The target is a eukaryotic cytochrome c oxidase subunit.

Target sequence: CIFFIQLETAPADFRFPTTNQTRHCFTRYIEYHRCVAAKGEGAPECDKFARYYRALCPGEWIDRWNEQRENGTFPGPL

Starting antibody Fv, with each chain numbered sequentially: VH: EVQLVQSGRGLVRPGGSLRLSCAASGFTFSDYRMSWVRQGPGMGLEWVSTIDDLGDRIYYVDSVKGRFTISRDNSKDTLFLHMTSLRAEDTAVYYCAKGRGKSYDASPFDSWGQGTLVTVSS VL: DIVMTQSPSTLSASVGDRVTITCRASQSIGTRLAWYQQKPGKAPKLLMYKASNLATGVPSRFSGSGSGTEFTLTISSLQTDDFATYYCQKVSYRSYTFGPGTKVEIK

All structures and effects on binding described here are computed, not measured.

## Step 1: Heavy 54 and 104, light 92 and 94

Heavy L54F and Y104H are combined with light S92T and R94P, and the modelled interface deteriorates. In the starting design, heavy Y104 in CDR-H3 lies against target Y32, D47, A50 and R54, while light R94 in CDR-L3 forms a salt bridge with target E67. Proline removes that charge and restricts the backbone, which may contribute, but the variant cannot be placed reliably on the target. The starting design remains the parent sequence.

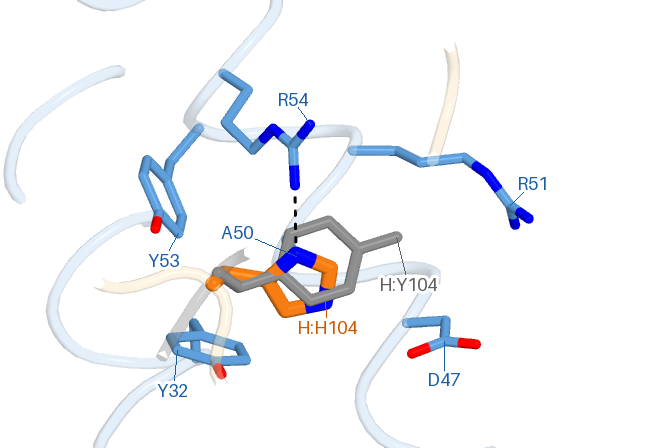
Heavy Y104H near target Y32, D47, A50 and R54, with the old side chain gray, the new one orange and target residues blue. Dashes in these pictures mark polar contacts in a single prediction; the text goes by what most predictions agree on, which may be fewer bonds.

## Step 2: Charged side chains

Heavy D52N, R57D and K102A with light R94Y are expected to reduce affinity sharply. The original residues form salt bridges with target R54, D63, D47 and E67, respectively. No dependable arrangement emerges for the variant, but each change removes or reverses a complementary charge, and heavy D57 could repel target D63.

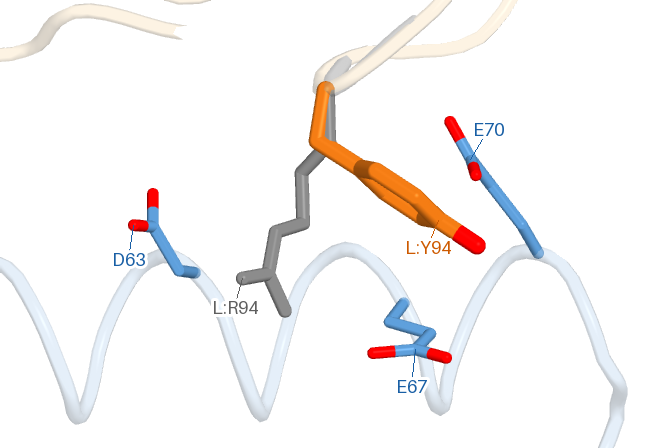
Light R94Y, laid onto the parent's pose, near target D63, E67 and E70.

## Step 3: Small polar replacements

With heavy S30D and D105S and light R94T, the modelled interaction gets weaker. Heavy S30 in CDR-H1 has no steady partner, whereas heavy D105 hydrogen-bonds to target Y32. Threonine cannot reproduce the salt bridge from light R94 to target E67, a possible cost, although the new contacts are uncertain.

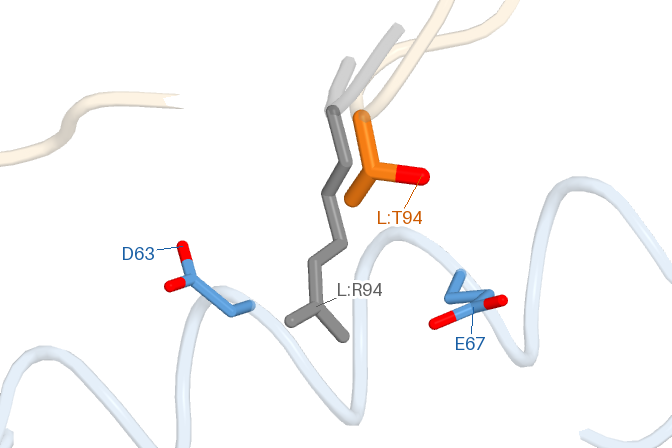
Light R94T beside target D63 and E67.

## Step 4: Heavy 102 and 105, light 32 and 93

Heavy K102H and D105L with light R32K and Y93N are predicted to destabilize the complex greatly. In the parent, heavy K102 pairs with target D47, and light R32 and Y93 both pack against and hydrogen-bond to target E70. A mostly neutral histidine probably serves that acidic partner less well than lysine, but without a trustworthy structure the effects cannot be separated.

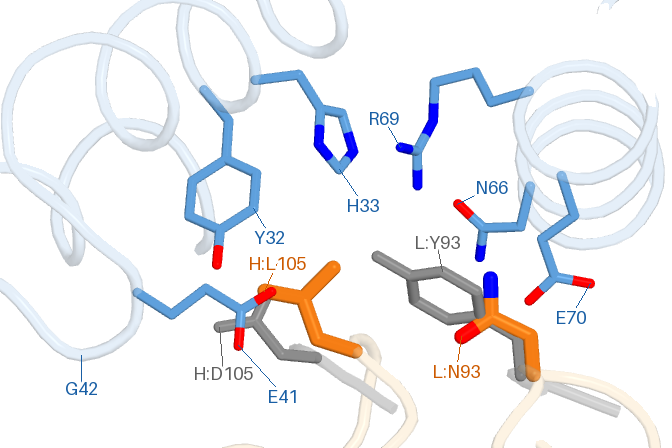
Light Y93N and heavy D105L, laid onto the parent's pose, near target Y32, E41, N66, R69 and E70.

## Step 5: Leucines and arginines

Heavy G101L and D105L join light G30R and S92R, and the modelled interface improves greatly. In CDR-H3, heavy L101 reaches target E41, where glycine made no lasting contact. Heavy L105 trades the hydrogen bond to target Y32 for packing against Y32 and E41, and removes a negative charge beside that glutamate. Light R92 forms a salt bridge with target E70, which serine only grazed, and a hydrogen bond to N71. Light R30 brushes target R69 through G72.

Added packing and better charge matching plausibly outweigh the costs: heavy D52 loses its bridge to target R54, light Y93 stops packing against target R69, and light R32 loses its hydrogen bond and sits near that same positive R69. All four changes enter the parent sequence.

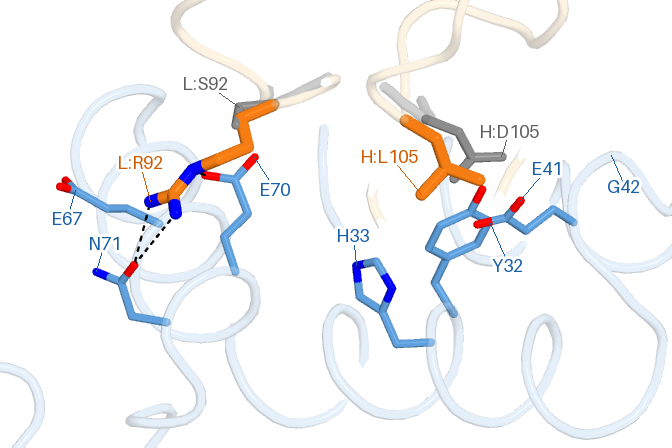
Heavy D105L and light S92R with target Y32, E41, E70 and N71.

## Step 6: Heavy 54, 103 and 105, light 93

The variant carrying heavy L54Y, S103A and L105R with light Y93L is expected to be a much weaker binder. Heavy L54 and S103 only skim target R54, so the other changes are likelier causes. Arginine puts a charge where heavy L105 packs against target Y32, and leucine cannot make the side-chain hydrogen bonds available to light Y93. How the variant would sit is unresolved.

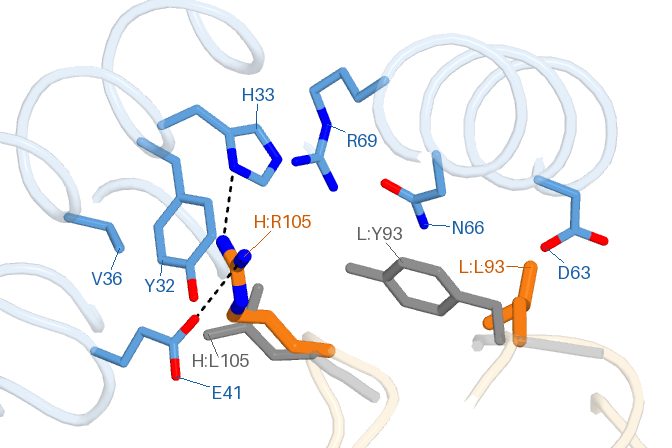
Heavy L105R and light Y93L near target Y32, V36, E41, N66 and R69.

## Step 7: Three tyrosines

Heavy Y59R and Y104A with light Y93D are expected to enhance affinity. Light D93 gives up the hydrogen bond to target R69 and gains one to N66, keeping its backbone bond to E70 despite lying near the acidic D63. Heavy A104 retains only the packing against target Y32, and heavy R59 loses tyrosine's faint contact with target D63.

Elsewhere, heavy D56 gains a salt bridge with target R54. The new polar contacts may compensate for the lost aromatic packing, though no single change can be credited. All three are carried into the parent sequence.

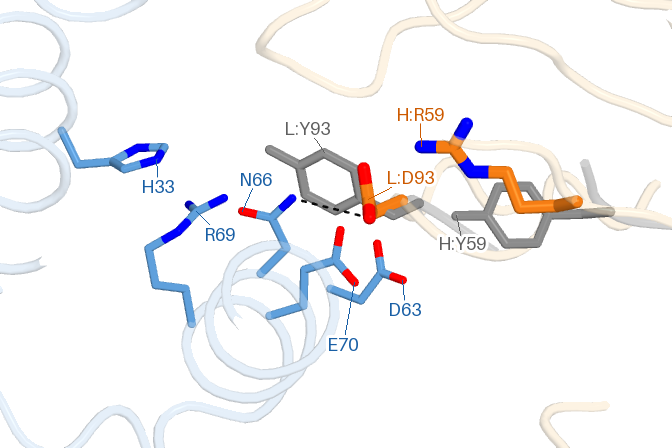
Light Y93D and heavy Y59R near target D63, N66, R69 and E70.

## Step 8: Heavy 57 and 101, light 93 and 94

After heavy R57L and L101T with light D93L and R94K, the modelled interaction gets much weaker. Heavy R57 in CDR-H2 rests on target I62 and pairs with D63, while light D93 hydrogen-bonds to target N66. Leucine can supply neither polar interaction, a reasonable explanation even though the variant's geometry is uncertain.

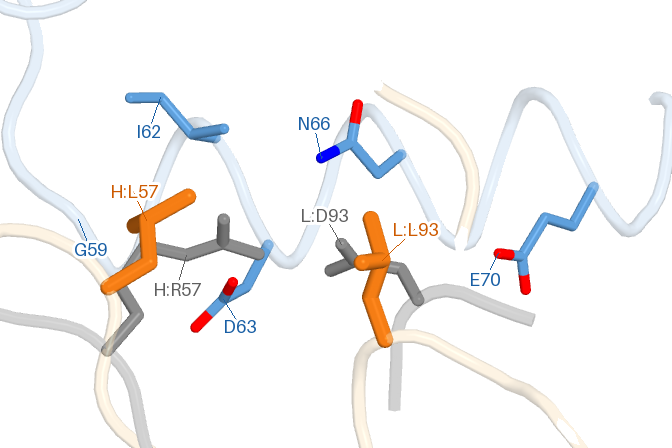
Light D93L and heavy R57L near target I62, D63, N66 and E70.

## Step 9: Neutral polar replacements

Heavy I58T and L105S with light R30N and R92S make the modelled interface deteriorate markedly. Heavy S105 hydrogen-bonds to target Y32 but loses leucine's packing across Y32, V36 and E41. Light S92 forfeits the bridge to target E70 and the bond to N71, and light N30 drops a hydrogen bond to the target R69 backbone. Heavy 58 has no steady contact either way, so the losses at the other sites probably dominate.

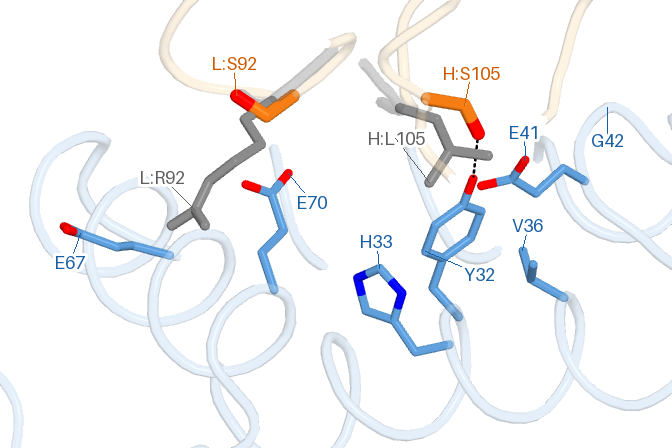
Heavy L105S and light R92S with target Y32, V36, E41 and E70.

## Step 10: Heavy 56, 102 and 105

Together, heavy D56Y, K102E and L105A are predicted to destabilize the complex severely. No reliable binding arrangement is found, but the chemistry suggests why. Tyrosine removes a charge paired with target R54, glutamate could repel target D47, and alanine offers little surface to target Y32, V36 and E41.

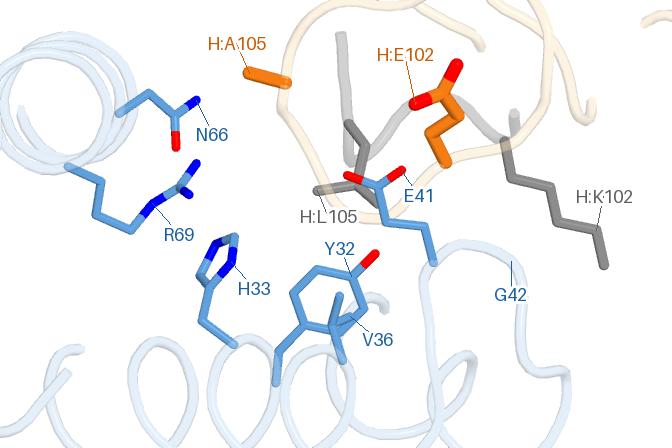
Heavy L105A and K102E, laid onto the parent's pose, near target Y32, V36 and E41.

## Step 11: Heavy 52 and 105, light 92 and 93

Heavy D52N and L105E with light R92S and D93Y are expected to reduce affinity greatly. The antibody shifts, and heavy E105 contacts target Y53 and N66 instead of the patch around Y32. Light S92 holds target E70 by a hydrogen bond in place of a salt bridge, and heavy D56 and K102 lose their bridges too. Light Y93 packs broadly along target D63, N66, E67 and E70, apparently without making up the difference.

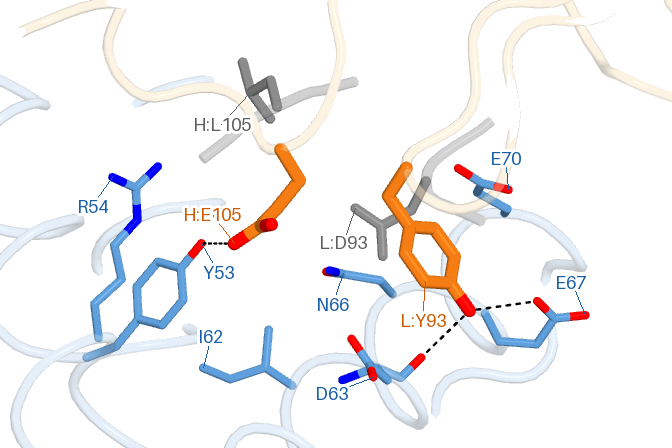
Light D93Y and heavy L105E near target Y53, D63, N66, E67 and E70.

## Step 12: Longer acids and a tryptophan

With heavy D52E and D53E and light R32W, the modelled interaction becomes far weaker. Both glutamates form salt bridges with target R54, a gain at heavy 52. Light W32 in CDR-L1 keeps the packing against target E70, bonds to its backbone and removes a positive charge near target R69. These contacts look favorable and do not explain the result.

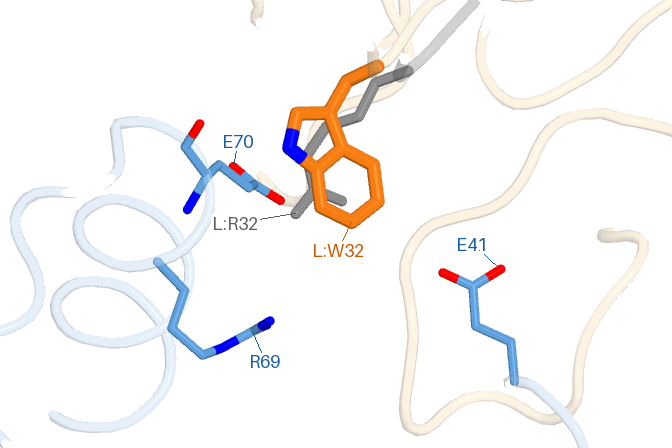
Light R32W near target E41, R69 and E70.

## Step 13: Heavy 101 and 103, light 32 and 93

Heavy L101P and S103L with light R32S and D93H give what is expected to be a weaker binder. Heavy P101 still touches target E41, and heavy L103 gains packing against target D47 and A50. However, heavy A104 and L105 stop packing against target Y32, light S32 lets go of target E70, and light H93 lacks the hydrogen bond to target N66. These losses seem to outweigh the gains.

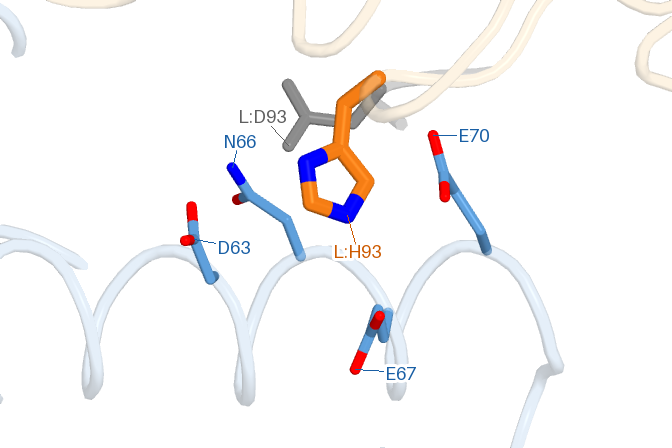
Light D93H beside target D63, N66, E67 and E70.

## Step 14: Heavy 56 and 101, light 30 and 93

Heavy D56I and L101Y are combined with light R30Y and D93N, and the modelled interface deteriorates sharply. Heavy I56 loses the bridge to target R54, although heavy D52 picks one up, and heavy Y101 stays against target E41. Light Y30 exchanges its bond to the target R69 backbone for packing against N71 and G72, while light N93 bonds to target E70 instead of N66. Such exchanges do not readily account for so large an effect.

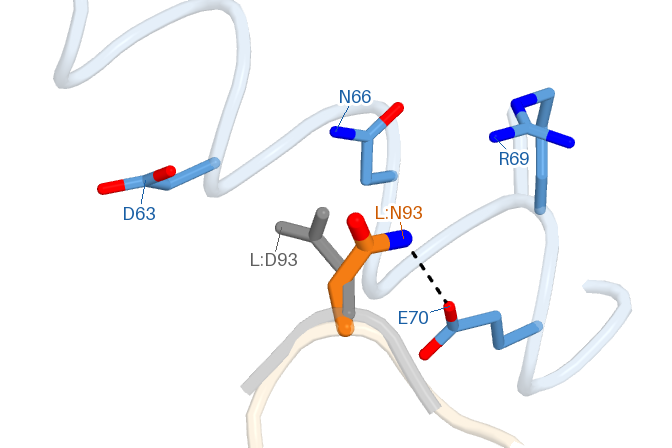
Light D93N near target D63, N66, R69 and E70.

## Step 15: Same charges, different shapes

Heavy D56E and R57K with light D93E and R94K are predicted to destabilize the complex substantially. Every charge is preserved, yet the variant has no well-defined placement. The parent's links from heavy D56, heavy R57 and light D93 to target R54, D63 and N66 may therefore depend on side-chain length and shape.

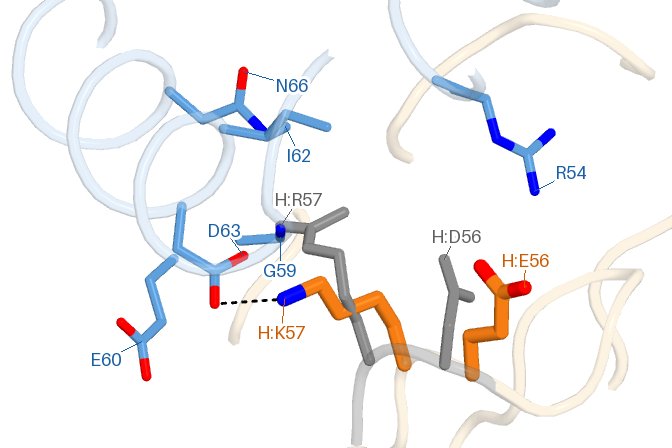
Heavy R57K and D56E near target R54, I62 and D63.

## What the target wants from a binder

The best design is the parent sequence from step 7, expected to be a much stronger binder than the start. It carries heavy Y59R, G101L, Y104A and D105L with light G30R, S92R and Y93D.

Final sequence: VH: EVQLVQSGRGLVRPGGSLRLSCAASGFTFSDYRMSWVRQGPGMGLEWVSTIDDLGDRIRYVDSVKGRFTISRDNSKDTLFLHMTSLRAEDTAVYYCAKGRLKSALASPFDSWGQGTLVTVSS VL: DIVMTQSPSTLSASVGDRVTITCRASQSIRTRLAWYQQKPGKAPKLLMYKASNLATGVPSRFSGSGSGTEFTLTISSLQTDDFATYYCQKVRDRSYTFGPGTKVEIK

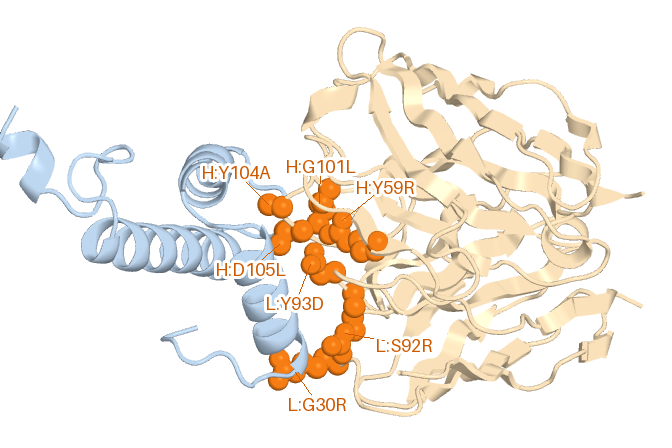
The final complex, with the target pale blue, the binder pale orange and side chains that differ from the start as orange spheres.

The predictions favor matched charges around a compact nonpolar contact. Aspartates at heavy 53 and 56 meet target R54. Positive side chains meet the target's acids: heavy R57 at D63, heavy K102 at D47, heavy R100 and light K50 at E41, and light R92 at E70. Heavy L101, A104 and L105 together cover target Y32, V36 and E41, while light D93 and R30 hydrogen-bond to target N66 and the R69 backbone, respectively.

The predictions disfavor combinations that remove or reverse these paired charges, put a small or charged residue in place of heavy L105, or replace light D93. Because every step makes several changes, each positional preference is an inference. Neither conserving charge nor adding contacts is enough to ensure a stronger modelled interaction.